# Substituting a nanobody's loops against an Immunity 22 family protein

A phenylalanine ring is the most distinctive feature of this site: a broad, greasy surface beside glutamines, acids and a few other aromatic residues. It belongs to the target, an Immunity 22 family protein from Flavobacteriaceae. The binder is a nanobody, whose three variable loops (CDR1, CDR2 and CDR3) do most of the recognition. Both structures and outcomes here are computed, not measured, and actual binding may differ.

Target sequence: MEIQNKVSIWLGNKNSNDSLKKYMEEVYTEDGDINSDFMSSFEIDYIDNQFQEVLFCGSGNSKNEIFEDFSYKESYIDKLPNLNWESFNSVICLYNFKYTGEIENADDFKFIGTFDFVDE

Starting nanobody sequence: QVQLVESGGGSVQAGGSLRLSCAASGKTSDNYVMGWFRQAPGKEREGVAALNWFNGSTYYADSVKGRFTVSLDNAKNTVYLQMNSLKPEDTALYYCAAARLTGLPYFRPSRVNYWGQGTQVTVSA

Structure prediction before any mutation:
């Protein structure tokens, strides 16, 4: 659901940046809809790709290292839950989006929550 | 670590076309937004067009929609700006820019990590 000043965050693992890119790649279905493996797995109908930030960071990174270059991270990074951050190598952020689905885990990705951010 | 080199600027008559190129070198990744800003004398620097290298999405300022096209050559690490139907109002110094991991609506001068030196485009009436 599109909602201003909300960021929805997933953490997970892929074998490479190319496999993460493929996971997020949107293609037309035979019904003429647009879908990706990520959207299918979390049952998301629409993503505004202009507000998408996706990173293959490799494993072994702290929270601060993972989010170093993410937009407006200073306004939300302290709200993120305690996790074993070093175990994840991939991050998906959807800005101005609230995930309302019930699927928390799929395809080695975990939805960790929706957080308020401040647009400067 | 990233260097941006623009080329393709010049002078044309109104209605003409130019193609700007921006070659990126150094430690680049698929996590950049690359695009173009411009600044006319006495005016603020404004965003023109941008392309997200990761997902291929694009953004255009309203003043250039339908006339300008941004595109990417991954093999050459080069972003192009095809400018058609040029108007005198398009006269400006055009800067290539790269921003790490930023959404397209957030691609503004304060978020730019690397700037090119600029290339002049002059459109005569």
């Amino acid at each position: 659901m599109e909602i201003q000043n909300k960021v929805s965050i997933w953490l997970g693992n892929k074998n490479s940046n190319d496999s993460l890119k493929k996971y997020m790649e949107e293609v037309y279905t035979e019904d003429g809809d647009i879908n990706s493996d990520f959207m299918s797995s979390f049952e998301i109908d629409y993503i505004d790709n202009q507000f998408q930030e996706v990173l293959f960071c490799g494993s072994g990174n702290s929270k601060n290292e993972i989010f170093e270059d993410f937009s407006y991270k200073e306004s939300y990074i302290d709200k993120l839950p305690n996790l074993n951050w070093e175990s994840f190598n991939s991050v998906i952020c959807l800005y101005n989006f609230k995930y309302t689905g019930e699927i928390e885990n799929a395809d080695d990705f975990k939805f960790i929550g929706t957080f308020d951010f401040v647009d400067e | 670590q990233v260097q941006l080199v623009e080329s393709g600027g010049g002078s044309v008559q109104a209605g003409g076309s130019l193609r700007l190129s921006c070659a990126a070198s150094g430690k680049t990744s698929d996590n950049y937004v690359m695009g173009w800003f411009r600044q006319a004398p006495g005016k603020e620097r404004e965003g023109v067009a941008a392309l997200n290298w990761f997902n291929g999405s694009t953004y255009y300022a309203d003043s250039v929609k339908g006339r300008f096209t941004v595109s990417l050559d991954n093999a050459k690490n080069t972003v192009y700006l095809q400018m058609n139907s040029l108007k005198p109002e398009d006269t400006a110094l055009y800067y290539c820019a790269a921003a790490r991991l930023t959404g397209l609506p957030y691609f503004r001068p304060s978020r730019v990590n690397y700037w090119g030196q600029g290339t002049q485009v002059t459109v005569s009436a």

Numbering runs straight along each chain as shown. The ring is target Phe51, which sits in a loop with Asn49 and Gln50 and leads into a strand running from Gln52 to Phe56. Nearby are a helix carrying Leu20, Lys21 and Met24, and a second loop carrying Asp69, Phe70, Ser71 and Tyr72. The starting nanobody is the first template. The model cannot place it reliably on the target, so its contacts are unknown at the outset.

**Trial 1.** The substitution is L101W, in CDR3. Predicted affinity is lower, and the template stays as it is. Leucine is a compact greasy side chain; tryptophan is greasy too, but far bulkier and aromatic. Neither version gets a dependable placement, so there are no contacts to explain the drop. One possibility is that the extra bulk is hard to accommodate.

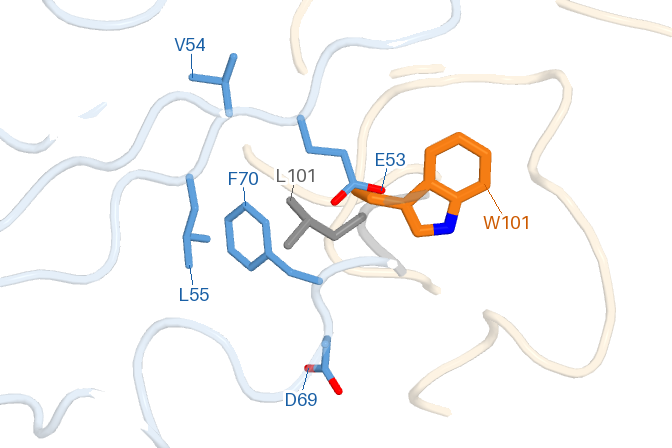
L101W, with the old leucine in gray, the new tryptophan in orange and target residues Glu53, Val54, Leu55, Asp69 and Phe70 in blue. In every panel, a dashed line is a polar contact in that particular model; the text counts only contacts that most of the models share.

**Trial 2.** L104P changes another CDR3 leucine, this time to proline. The result is again a lower predicted affinity, so Leu104 is kept. Proline has a ring that closes back onto the backbone, which makes the chain stiffer and removes leucine's freely moving side chain. Whether that stiffness is the problem cannot be read from the model, which settles on no placement before or after.

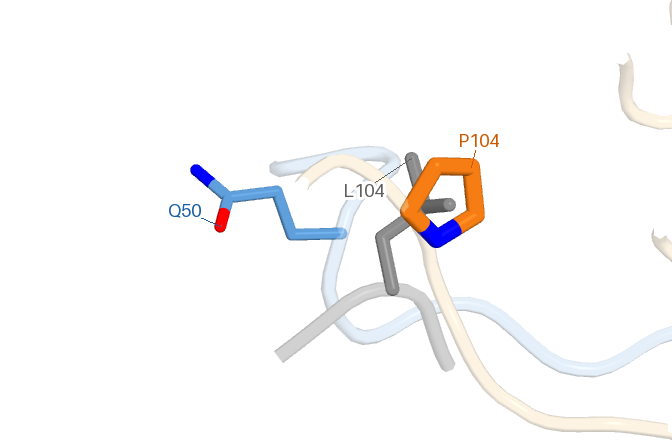
L104P, shown with target residue Gln50.

**Trial 3.** D30N moves to CDR1 and replaces an acid with its neutral, similarly sized amide. Predicted affinity is lower; Asp30 remains in the template. The size hardly changes, but the negative charge disappears. The loss of charge may therefore matter, though without a trustworthy placement on either side no partner on the target can be named.

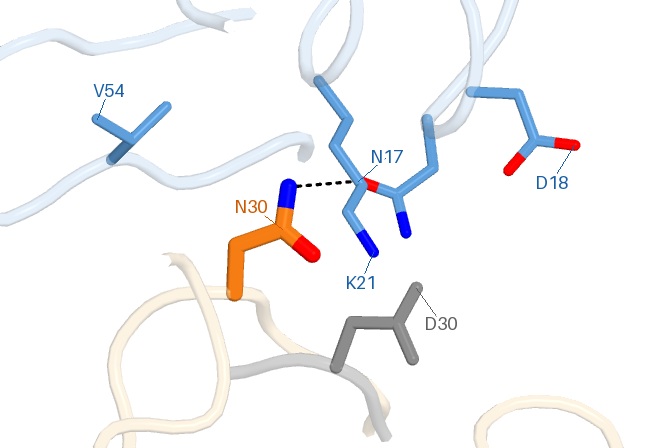
D30N, shown with target residues Asn17, Asp18, Lys21 and Val54.

**Trial 4.** N55D, in CDR2, makes the opposite kind of change: a neutral amide becomes an acid. Here too predicted affinity is lower, and the template keeps Asn55. The new side chain is about the same size but negatively charged, and it can no longer offer the amide's hydrogens. The target has acids near this site, so added negative charge may be unwelcome, but the model shows no settled contact to confirm it.

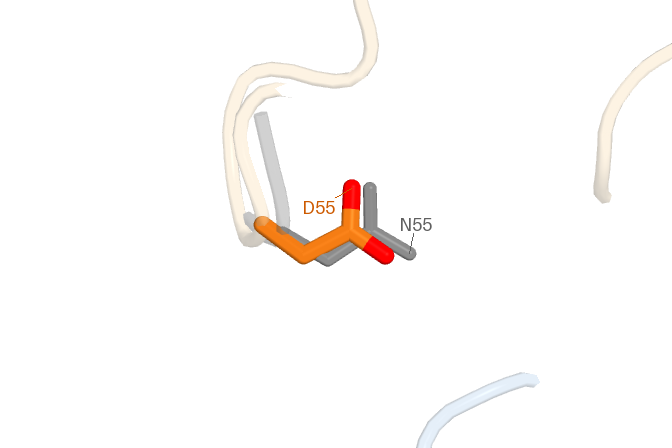
N55D, with the old binder laid onto the new pose and no target residue close enough to be drawn.

**Trial 5.** With S57L, a small polar side chain in CDR2 becomes a larger greasy one. Predicted affinity is lower, so Ser57 stays. Leucine cannot form the side-chain hydrogen bonds that serine can, and this may be the cost. The contacts cannot test the idea, because neither version is placed with any certainty.

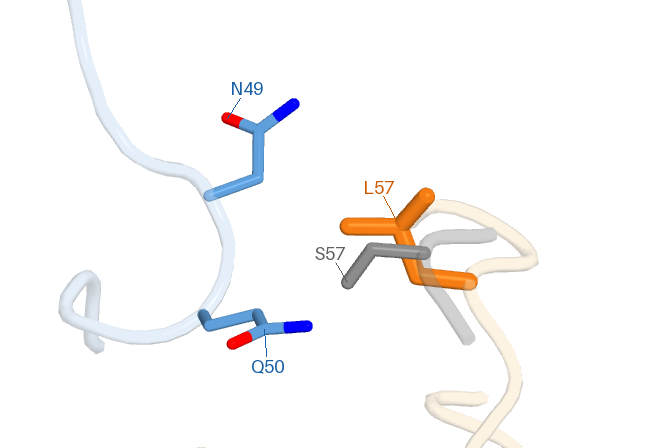
S57L, shown with target residues Asn49 and Gln50.

**Trial 6.** F54S does the reverse in the same loop, trading a large aromatic ring for a small polar group. The template is unchanged, since predicted affinity is lower. Serine gives up nearly all of the greasy surface that phenylalanine could bury, which is a plausible reason for the drop. Still, the model gives no reliable view of where either side chain sits.

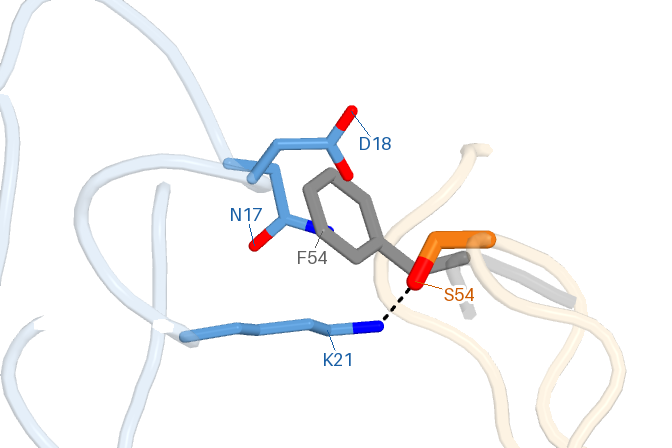
F54S, with the old binder laid onto the new pose, shown with target residues Asn17, Asp18 and Lys21.

**Trial 7.** L104Y returns to the position tried as proline in trial 2. Predicted affinity is lower once more, and Leu104 survives. Tyrosine is larger than leucine and brings an aromatic ring with a hydroxyl. Proline and tyrosine have little in common, so the simplest inference is that the position suits leucine itself; no dependable contact shows why.

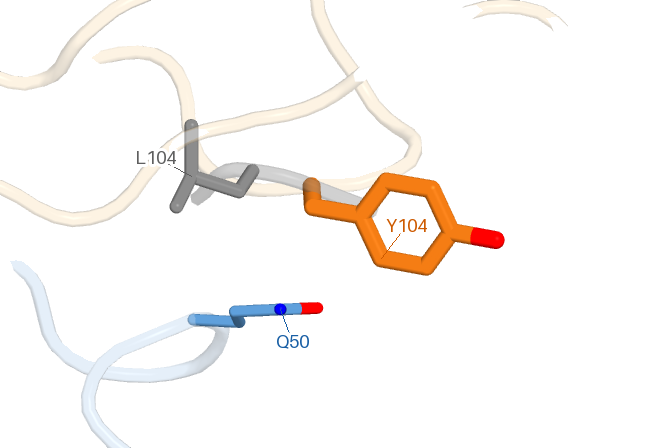
L104Y, shown with target residue Gln50.

**Trial 8.** N31S, in CDR1, shortens a polar side chain. Predicted affinity is lower, and Asn31 is retained. Serine stays polar and can still form hydrogen bonds, but it reaches less far than asparagine. Lost reach may explain the result, although the placement is uncertain both before and after.

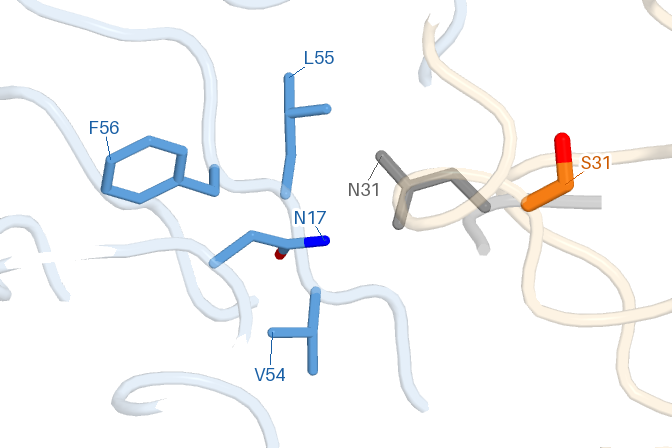
N31S, shown with target residues Asn17, Val54, Leu55 and Phe56.

**Trial 9.** Y106L replaces a CDR3 tyrosine with leucine. The change leaves predicted affinity lower, so it is not carried forward. Leucine keeps some greasy character but has neither the aromatic ring nor the hydroxyl. Losing that combination could be what hurts, but there are no settled contacts to check.

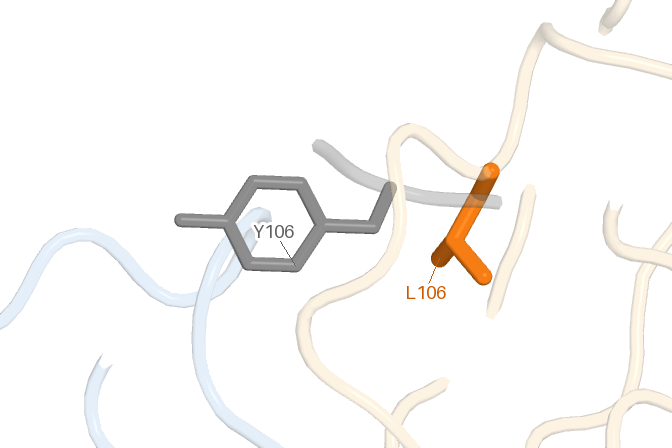
Y106L, with the old binder laid onto the new pose and no target residue close enough to be drawn.

**Trial 10.** Y106R tests the same tyrosine with a long, positively charged side chain. Predicted affinity is lower, and Tyr106 stays in the template. Arginine can form hydrogen bonds and might attract acids, yet it does no better than leucine in direction. Both replacements lack tyrosine's ring and hydroxyl together, which fits the earlier inference without proving it. Neither version has a reliable placement.

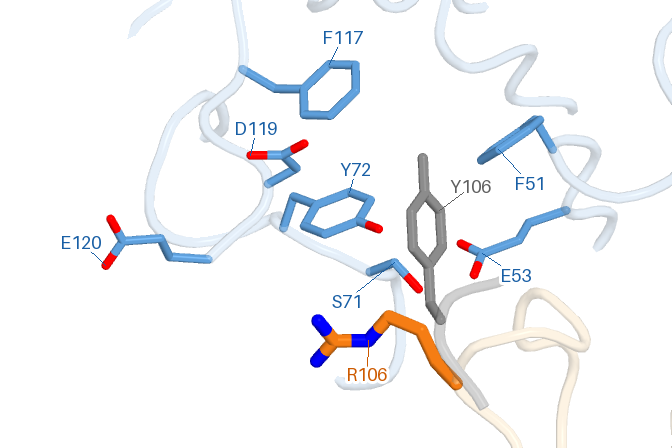
Y106R, shown with target residues Phe51, Glu53, Ser71, Tyr72, Phe117, Asp119 and Glu120.

**Trial 11.** G103P puts a proline in CDR3, next to Leu104. Predicted affinity is much higher, and G103P joins the template. The glycine had no dependable contact, whereas the model now places the nanobody with confidence, and Pro103 rests against target Phe51, Glu53, Ser71 and Tyr95. Glycine is the most flexible residue and has no side chain, so a likely reason is that proline both steadies the loop and adds greasy surface. Proline at the neighboring position, in trial 2, has no such effect.

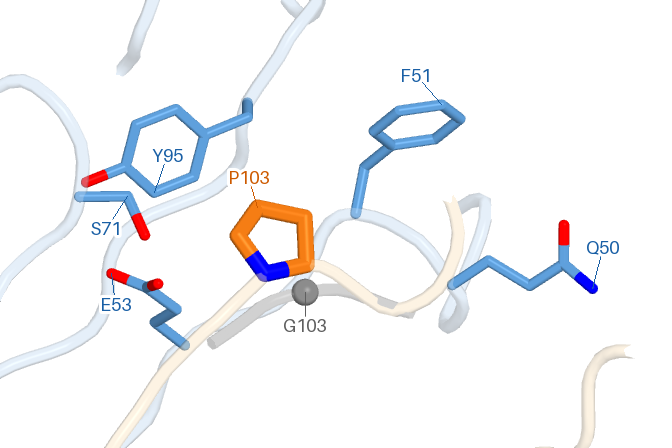
G103P, shown with target residues Gln50, Phe51, Glu53, Ser71 and Tyr95.

**Trial 12.** F54Y adds a single hydroxyl to the CDR2 phenylalanine. Predicted affinity is much lower, and the template keeps Phe54. In the template this ring nestles among target Leu20, Lys21, Met24 and Val54; with tyrosine, the reliable placement is gone altogether. The likely reason is that a polar hydroxyl is poorly suited to such largely greasy surroundings. Serine, in trial 6, is also more polar than phenylalanine.

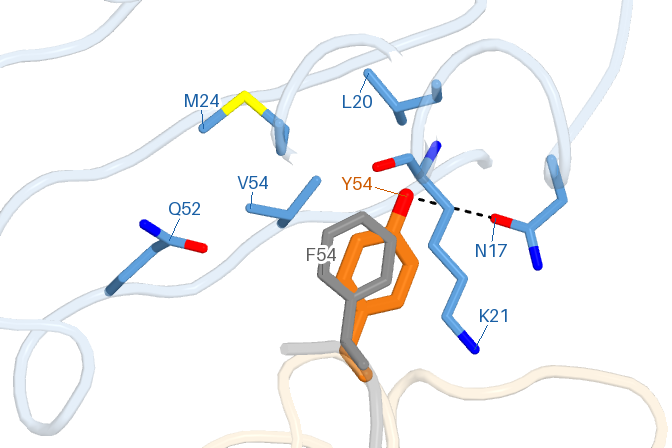
F54Y, shown with target residues Asn17, Leu20, Lys21, Met24, Gln52 and Val54.

**Trial 13.** T102F enlarges a CDR3 side chain considerably. Predicted affinity is lower, so Thr102 stays. In the template, the backbone of Thr102 hydrogen-bonds to target Glu53. Phe102 loses that bond and lies against Gln50 instead. Other contacts go as well: Asn31's hydrogen bond to the backbone of Val54, Pro105's contact with Gln50, and Tyr106's hydrogen bond to Asn96. The bulky ring probably disturbs its surroundings more than its new contact repays.

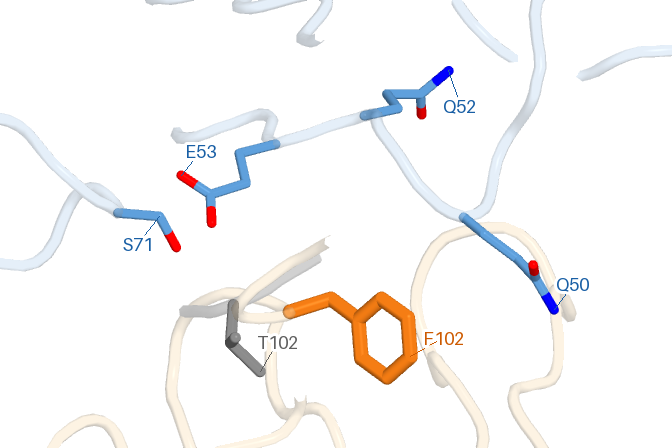
T102F, shown with target residues Gln50, Gln52, Glu53 and Ser71.

**Trial 14.** V112A trims a greasy side chain near the end of CDR3. Predicted affinity is much higher, and V112A is carried forward alongside G103P. Neither Val112 nor Ala112 has a steady contact with the target, so any effect must be indirect. Next door, Arg111 gains a hydrogen bond to Tyr72 but no longer lies against Ser71, while Pro103 loses its contacts with Glu53 and Tyr95. That mixed exchange does not explain so large a gain.

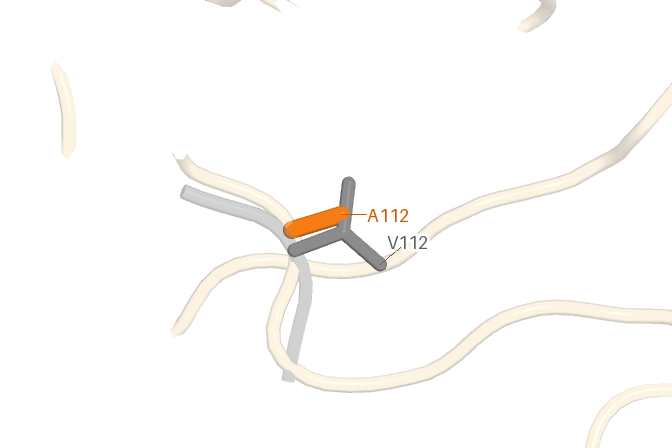
V112A, with the old valine in gray and the new alanine in orange, and no target residue close enough to be drawn.

**Trial 15.** N55D repeats the substitution of trial 4, now on a template with a reliable placement. Predicted affinity is much lower, and Asn55 is kept. Asn55 makes two hydrogen bonds, one to the backbone of Asn49 and one to Gln52; Asp55 keeps only the second. Ser57 also loses its hydrogen bond to the backbone of Asn49. Asp30 gains one to Asn17, and Arg111 touches Ser71, but these do not compensate. An acid seems a poor substitute for the amide here.

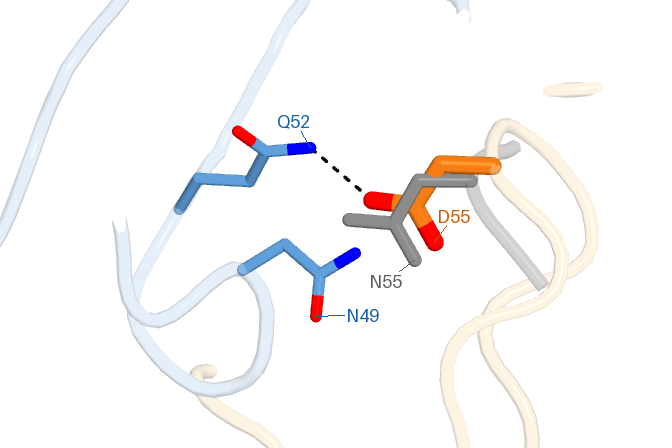
N55D, shown with target residues Asn49 and Gln52.

**Trial 16.** R108D reverses a charge in CDR3. Predicted affinity is much lower, so Arg108 stays. The arginine makes only a marginal contact with target Glu120, and the aspartate makes no steady one. Opposite charges attract and like charges repel, so placing an acid near Glu120 is a reasonable suspect, though so slight a contact hardly accounts for the whole drop.

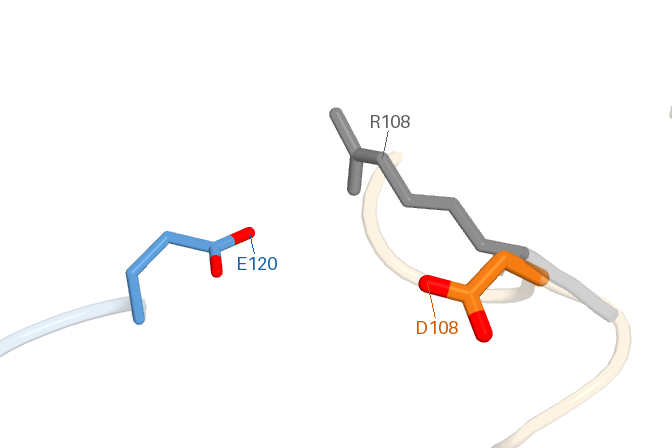
R108D, shown with target residue Glu120.

The best design overall is the starting nanobody with G103P and V112A. Its predicted affinity is much higher than the starting design's, and its placement on the target is confident.

Final nanobody sequence: QVQLVESGGGSVQAGGSLRLSCAASGKTSDNYVMGWFRQAPGKEREGVAALNWFNGSTYYADSVKGRFTVSLDNAKNTVYLQMNSLKPEDTALYYCAAARLTPLPYFRPSRANYWGQGTQVTVSA

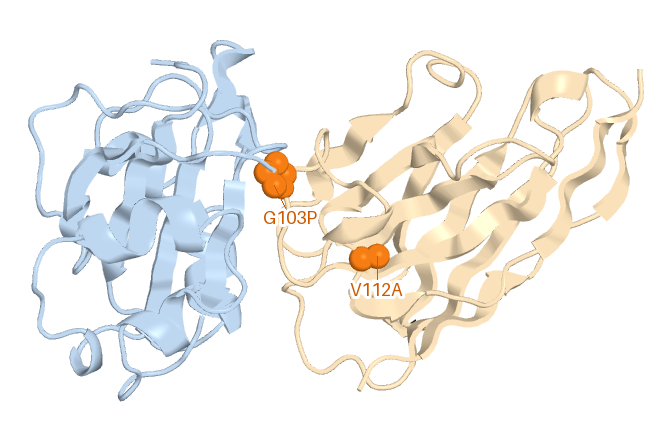
The whole final complex, with the target in pale blue, the binder in pale orange and the side chains that differ from the start as orange spheres.

What does this target want from a binder? The predictions favor a greasy aromatic ring at position 54, set among target Leu20, Lys21, Met24 and Val54; both serine and tyrosine do worse there. Beside it, they favor a neutral amide at 55, bonded to Gln52 and the backbone of Asn49, and a small polar serine at 57 that reaches the same backbone. An acid at 55 is worth avoiding, as it lowers predicted affinity on both templates tried.

In CDR3, proline at 103 lies against Phe51 and Tyr72 in the final model, and Tyr106 touches the same two residues while hydrogen-bonding to Gln4 and Asn96. Leucine is favored at 101, against Glu53, Asp69 and Phe70, and at 104, against Gln50. At 102, a modest side chain is preferable to a bulky ring, leaving the backbone free to bond with Glu53.

Charge should complement the target. Asp30 pairs with Lys21 and Arg100 with Asp69, though Arg100 is never varied, and an acid at 108, near Glu120, is disfavored. Alanine at 112 helps for reasons the contacts leave open. The lessons from the first ten trials are the least certain, because they come from a template without a reliable placement.